Client: The site centers on a helical glutamine, which several loops of my nanobody touch. The target is a PIN domain nuclease from Verrucomicrobiota.

Target sequence: MAPLIDTHVWIWWLSRLPRLSPKIISLLDEMPDRPFLSVASLWELSLLVEIGRVQLMPNAAAWLEQAIHPETVRLAQITRAVAVELFTFPKKFRRDPADRIIVATARALDLPLLTYDQGIRKSGLVKIWKPE

Starting nanobody: QVQLQESGGGLVQAGGSLRLSCAASGRTFSLRTTGWFRQAPGKEREFVAAVLLLTGDTYNADSVKGRFTISRDNAKNTVSLQMNSLKPEDTAVYYCAAKRGLNSPGTDYAYWGQGTQVTVSS

Consultant: That is the target's Gln66, numbering each chain sequentially. Every structure and binding effect here is computed from modelled interfaces, not measured.

Client: The first mutant has serine in place of both Thr55 and Asp57 in CDR2. Thr55 rests on target Glu65 and Gln66, while Asp57 grazes Ala62. Does binding weaken or strengthen?

Consultant: It is predicted to weaken greatly, with no reliable pose. Trimming both side chains may remove support along the helix.

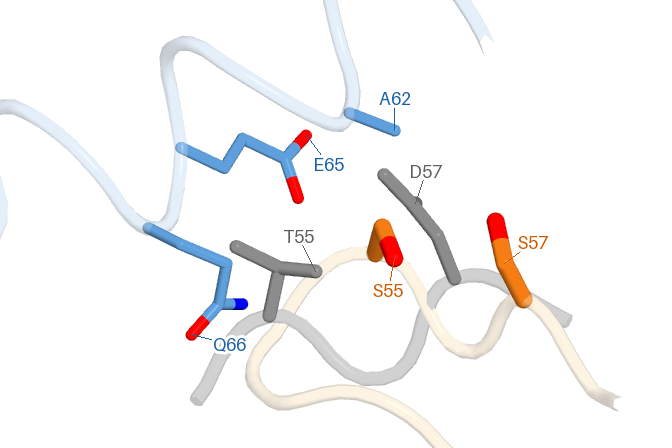
Serines at 55 and 57 near Ala62, Glu65 and Gln66, with old side chains gray, new ones orange and target residues blue. Only one of the repeated predictions is pictured each time, with dashes for its possible hydrogen bonds; the text goes by what most predictions agree on, which may be fewer bonds.

Client: Are lysine in place of Leu52 and serine in place of Leu54 beneficial? Both leucines contact target Gln66; Leu52 also meets Ala62, and Leu54 His69.

Consultant: No, they are predicted to be detrimental, and the pose is uncertain. Losing two hydrophobic side chains probably costs packing.

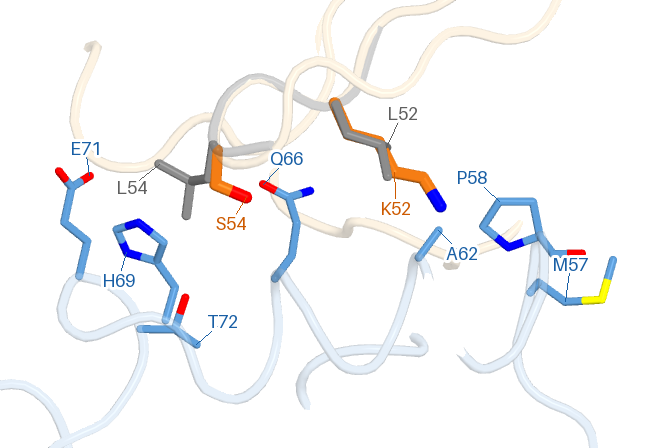
Lys52 and Ser54, overlaid on the earlier pose, near Ala62, Gln66 and His69.

Client: What is the net effect of tyrosine in place of Leu52 and phenylalanine in place of Leu54, at those same contacts?

Consultant: A predicted net loss, again without a dependable pose. Two large rings together may crowd the helix.

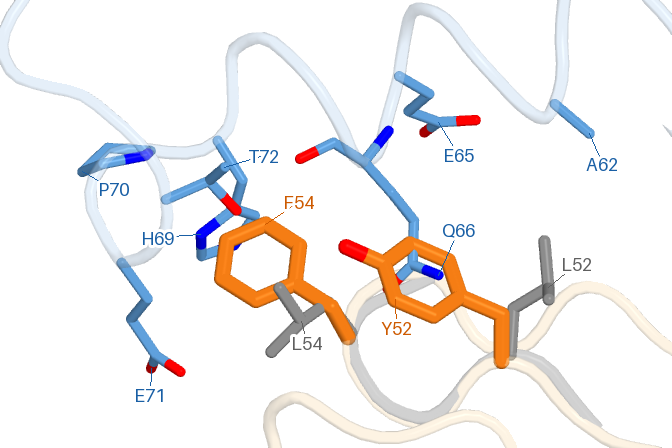
Tyr52 and Phe54, overlaid on the earlier pose, near Ala62, Gln66 and His69.

Client: Next are aspartate in place of Ser30, histidine in place of Arg100 and isoleucine in place of Pro105. Ser30 hydrogen-bonds to target Asp29's backbone, Arg100 lies against that residue, and Pro105 makes no lasting contact. An upgrade?

Consultant: No, a large predicted downgrade, with no settled pose. Adding negative charge and removing positive charge likely suits this acidic patch poorly.

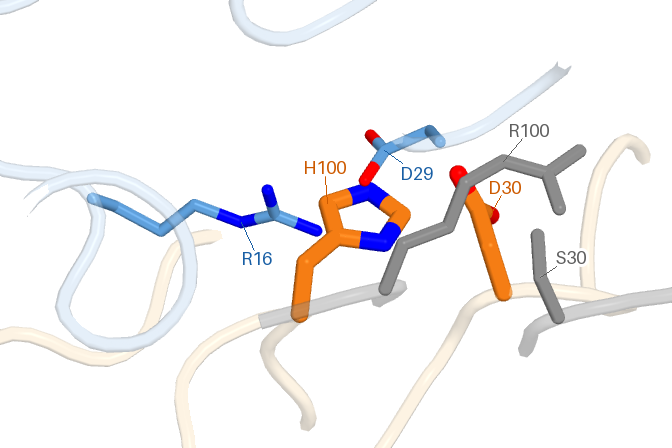
Asp30 and His100 near target Arg16 and Asp29.

Client: Take aspartate in place of Ser30, with valine in place of both Leu102 and Ser104. In CDR3, Leu102 pairs backbones with target Leu14 and nestles among Leu14, Trp63, Gln66 and Ala67; Ser104 brushes Met57. In a word?

Consultant: Decline, predicted to be steep, with no clear pose. Valine may underfill that hydrophobic pocket, though the other swaps could contribute.

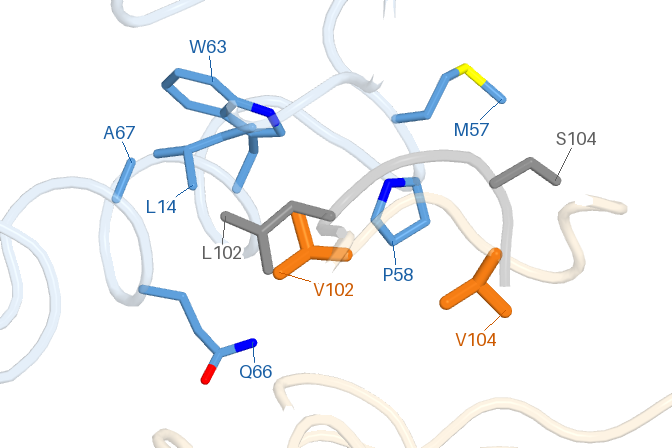
Val102 and Val104, overlaid on the earlier pose, near Leu14, Met57 and Trp63.

Client: Do alanine in place of Leu53 and valine in place of Asp57 weaken or strengthen association? The originals only skim target Gln66 and Ala62, respectively.

Consultant: They weaken it sharply in the prediction, leaving the pose unresolved. Such light contacts don't explain that.

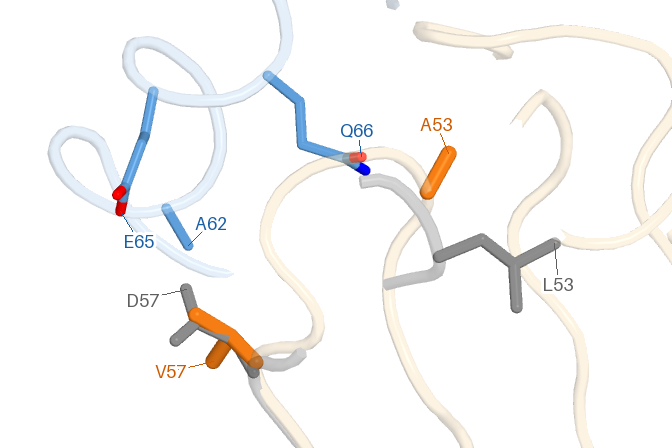
Ala53 and Val57, overlaid on the earlier pose, near Ala62 and Gln66.

Client: Are alanine in place of Thr55 and isoleucine in place of Asp57 beneficial where CDR2 meets target Ala62, Glu65 and Gln66?

Consultant: No, they are predicted to be very detrimental, with no trustworthy pose. All three mutants lacking Asp57 fare badly, so it may support the loop, although it never changes alone.

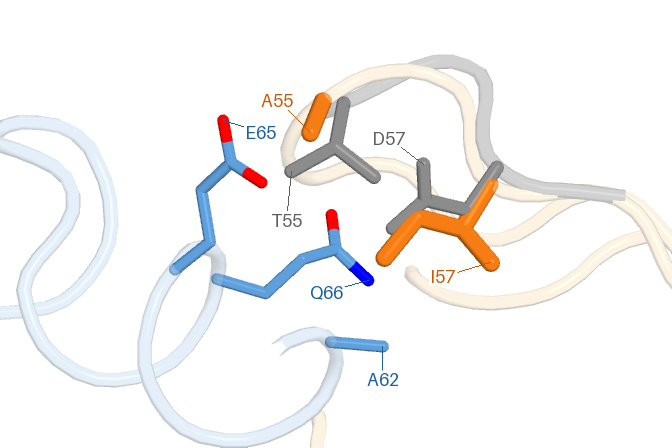
Ala55 and Ile57, overlaid on the earlier pose, near Ala62, Glu65 and Gln66.

Client: What is the net effect of leucine in place of Arg32 and histidine in place of Leu54? Both bond to target Gln66 through their backbones. Arg32, in CDR1, also leans on Leu14 and Thr72, and Leu54 on Gln66 and His69.

Consultant: A predicted net gain, making this the working design. Both backbone bonds persist, His54 keeps the packing, and binder Arg27 and Tyr111 gain hydrogen bonds to target Glu30. Shedding arginine's bulk may let the loops settle, but neither swap is isolated.

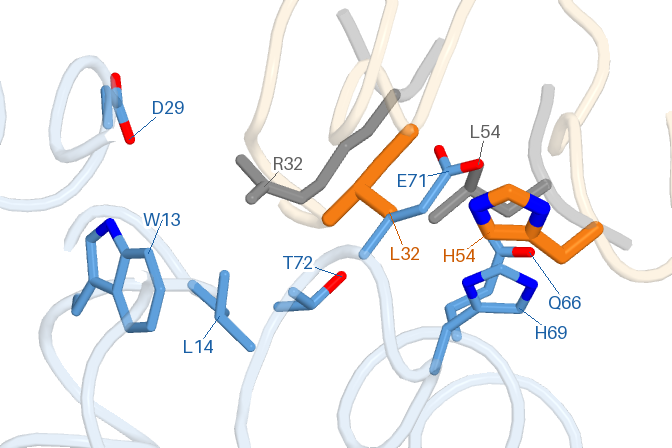
Leu32 and His54 near target Leu14, Gln66, His69 and Thr72.

Client: Is tyrosine in place of Leu52, with lysine in place of Arg100, an upgrade? Leu52 now touches target Pro58 and Gln66; Arg100 bonds to Asp29's backbone and forms a salt bridge with Glu30.

Consultant: No, a predicted downgrade. Tyr52 adds a hydrogen bond to target Met57's backbone and Lys100 keeps arginine's contacts, while binder Arg27 loses its bond to Glu30's backbone. These changes don't clearly explain the result.

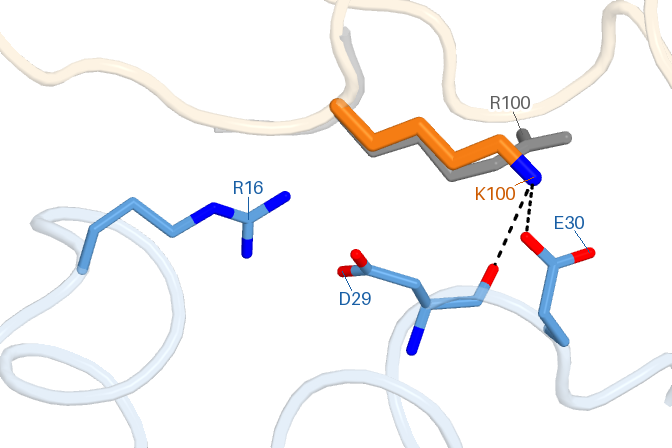
Lys100 near target Arg16, Asp29 and Glu30.

Client: A verdict on proline in place of Arg27 and valine in place of Leu102? Arg27 pairs its charge with target Glu30, and Leu102 fills the pocket by Trp63.

Consultant: Decline, a large predicted one, without a credible pose. Proline cannot make the salt bridge, and valine again may fall short.

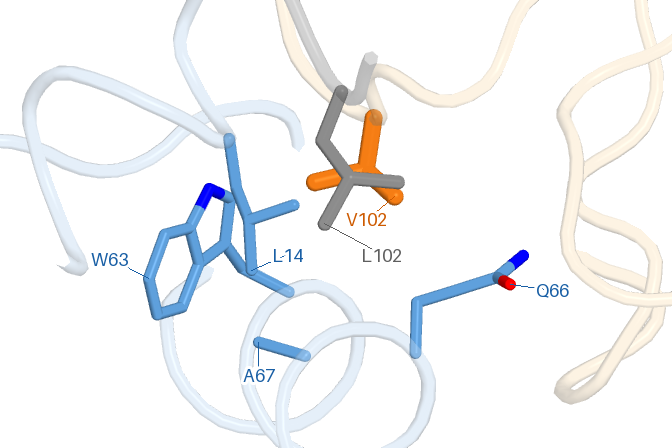
Val102 near target Leu14, Trp63, Gln66 and Ala67.

Client: Now glutamine in place of Leu32, serine in place of His54 and asparagine in place of Arg100. The first two positions hold target Gln66, the third Asp29 and Glu30. Weaker or stronger?

Consultant: Much weaker, by prediction, and the pose is undetermined. Serine offers little packing and asparagine no charge, so both ends of the interface may suffer.

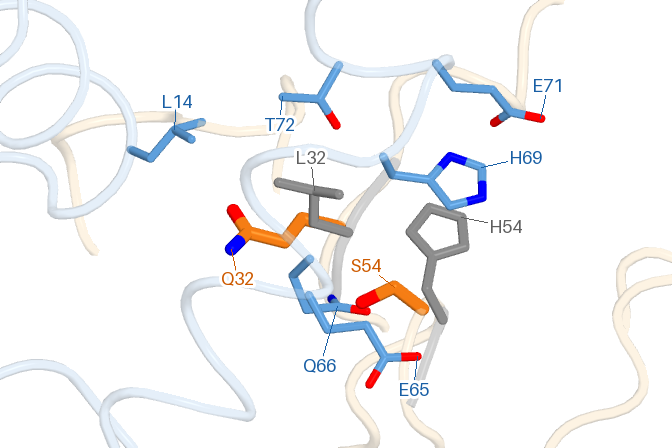
Gln32 and Ser54, overlaid on the earlier pose, near Leu14, Gln66 and His69.

Client: Are serine in place of Phe29, tyrosine in place of Leu52 and alanine in place of Thr55 beneficial? On the target, Phe29 covers Pro32 and Glu71, Leu52 meets Pro58 and Gln66, and Thr55 meets Glu65 and Gln66.

Consultant: Yes, they are predicted to be beneficial, and become the working design. Tyr52 bonds to target Met57's backbone, both it and Ala55 reach Ala62, and Ser29 hardly touches Glu71. Tyr52 and Ala55 each appeared in losing mutants, so the combination seems to matter, perhaps because alanine makes room for the ring.

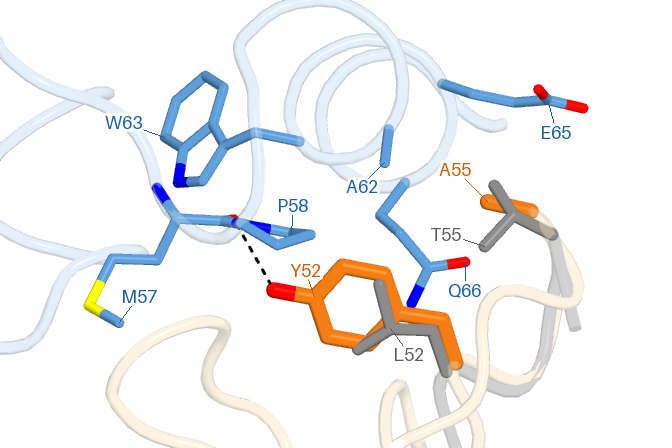
Tyr52 and Ala55 near target Met57, Pro58, Ala62 and Gln66.

Client: What is the net effect of aspartate in place of Ser30 and tyrosine in place of Leu32? Ser30 now just brushes target Asp29 and Glu71; Leu32's backbone bonds to Gln66.

Consultant: A large predicted net loss. Tyr32 bonds to target Thr72 instead, and binder Tyr52 loses its Met57 bond. The ring may displace the loops, while Asp30 sits near two like charges.

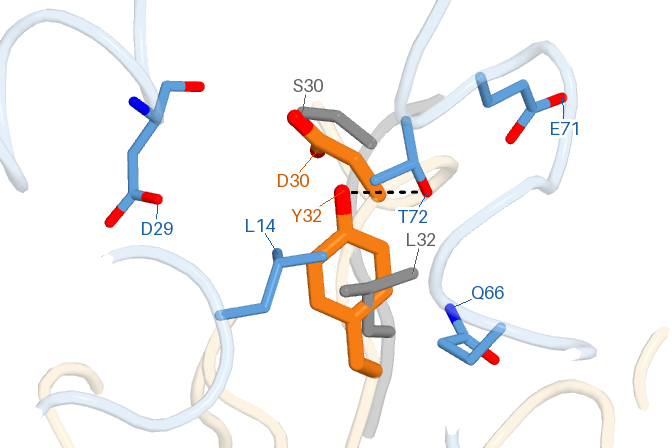
Asp30 and Tyr32 near target Asp29, Gln66, Glu71 and Thr72.

Client: Is glycine in place of Ser30, with lysine in place of Arg100, an upgrade? The serine makes only glancing contact, and the arginine engages target Asp29 and Glu30.

Consultant: Yes, a predicted upgrade and the new working design. Gly30's backbone bonds to target Glu71, and Lys100 keeps the salt bridge while bonding to Asp29's backbone. Binder Arg27 again loses its bond to Glu30's backbone. Glycine's flexibility may allow a closer approach, though the credit can't be divided.

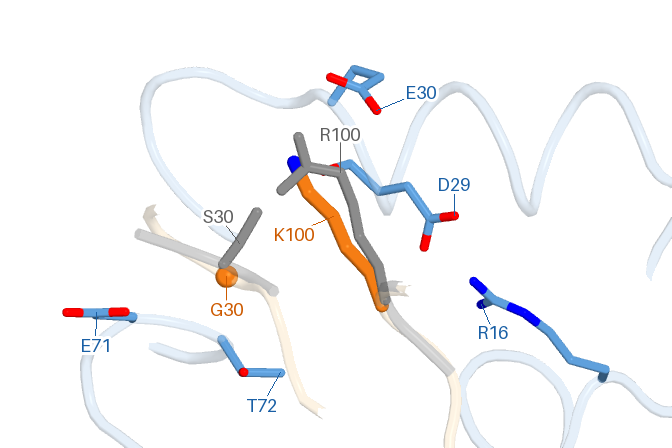
Gly30 and Lys100 near target Asp29, Glu30 and Glu71.

Client: A verdict on phenylalanine in place of Leu53 and isoleucine in place of Asp108? The originals graze target Gln66 and Arg16, respectively.

Consultant: Decline, predicted to be severe. Ile108 lies against target Arg16, Phe53 remains peripheral, and binder Asn103 gains a backbone bond to Leu14 while Tyr52 leaves Ala62. Removing a negative charge near Arg16 may outweigh the added contacts.

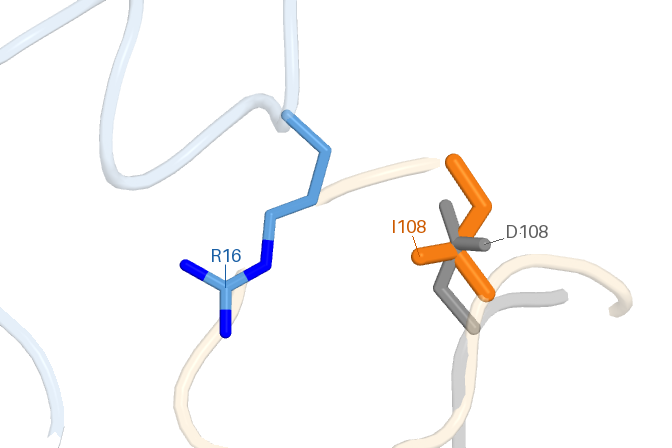
Ile108 beside target Arg16.

Client: Do lysine in place of His54, leucine in place of Ala55 and tyrosine in place of Lys100 weaken or strengthen binding? The first two sit on the helix around target Gln66; Lys100 bridges to Glu30.

Consultant: They are predicted to weaken it greatly, with no convincing pose. Leucine may crowd the helix, and tyrosine cannot form the salt bridge.

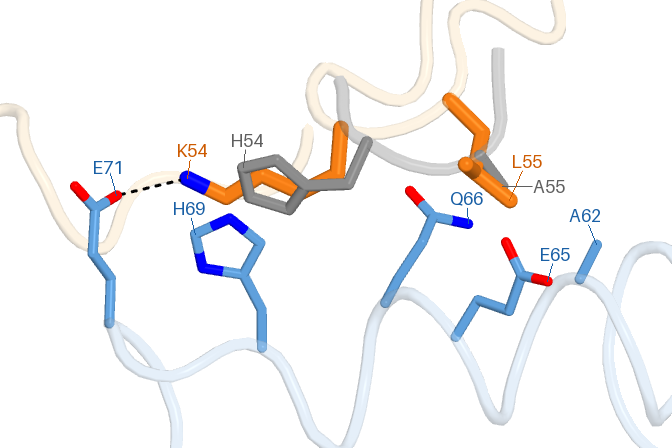
Lys54 and Leu55 near target Ala62, Glu65, Gln66 and His69.

Client: Are phenylalanine in place of Leu53 and glycine in place of Lys100 beneficial? Leu53 skims target Gln66, while Lys100 holds Asp29 and Glu30.

Consultant: No, they are predicted to be highly detrimental. Phe53 adds little, Gly100 gives up the salt bridge, and Gly30 loses target Glu71. New bonds from binder Arg27 and His54 apparently don't compensate, though Phe53 may share the blame.

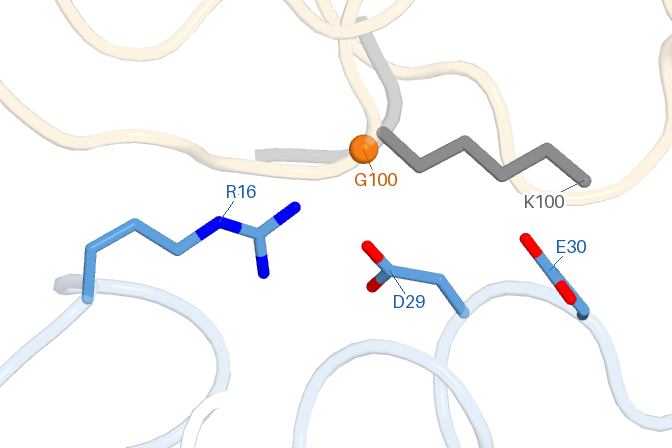
Gly100 near target Arg16, Asp29 and Glu30.

Client: Which design comes out best, and what does this target want?

Consultant: The working design with Ser29, Gly30, Leu32, Tyr52, His54, Ala55 and Lys100. It has a confidently modelled interface and is predicted to bind far better than the start.

Final nanobody: QVQLQESGGGLVQAGGSLRLSCAASGRTSGLLTTGWFRQAPGKEREFVAAVYLHAGDTYNADSVKGRFTISRDNAKNTVSLQMNSLKPEDTAVYYCAAKKGLNSPGTDYAYWGQGTQVTVSS

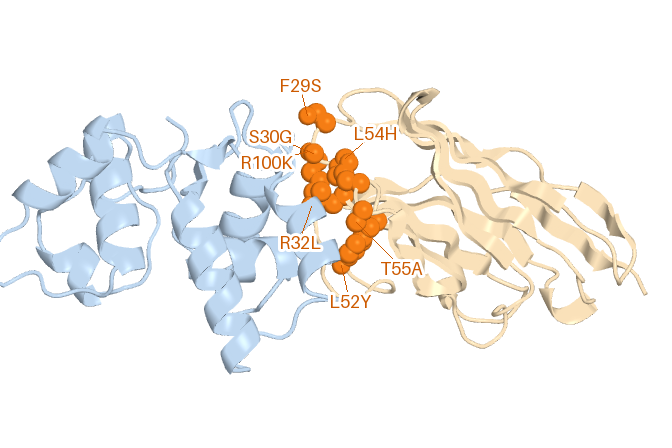
The final complex, target pale blue and binder pale orange, with side chains that differ from the start as orange spheres.

Consultant: The predictions favor surrounding target Gln66 with backbone hydrogen bonds from binder positions 32, 54 and 55, here leucine, histidine and a small alanine. Alongside them, Tyr52 reaches target Met57 and Pro58. They favor leucine at 102 for the pocket formed by target Leu14, Trp63 and Ala67, a positive side chain at 100 for Asp29 and Glu30, and glycine at 30 near Glu71.

They disfavor aspartate at 30, tyrosine at 32, serine at 54, phenylalanine at 53, valine at 102, and replacing binder Asp57 or Asp108. Every mutant combines swaps, so each of these preferences is an inference.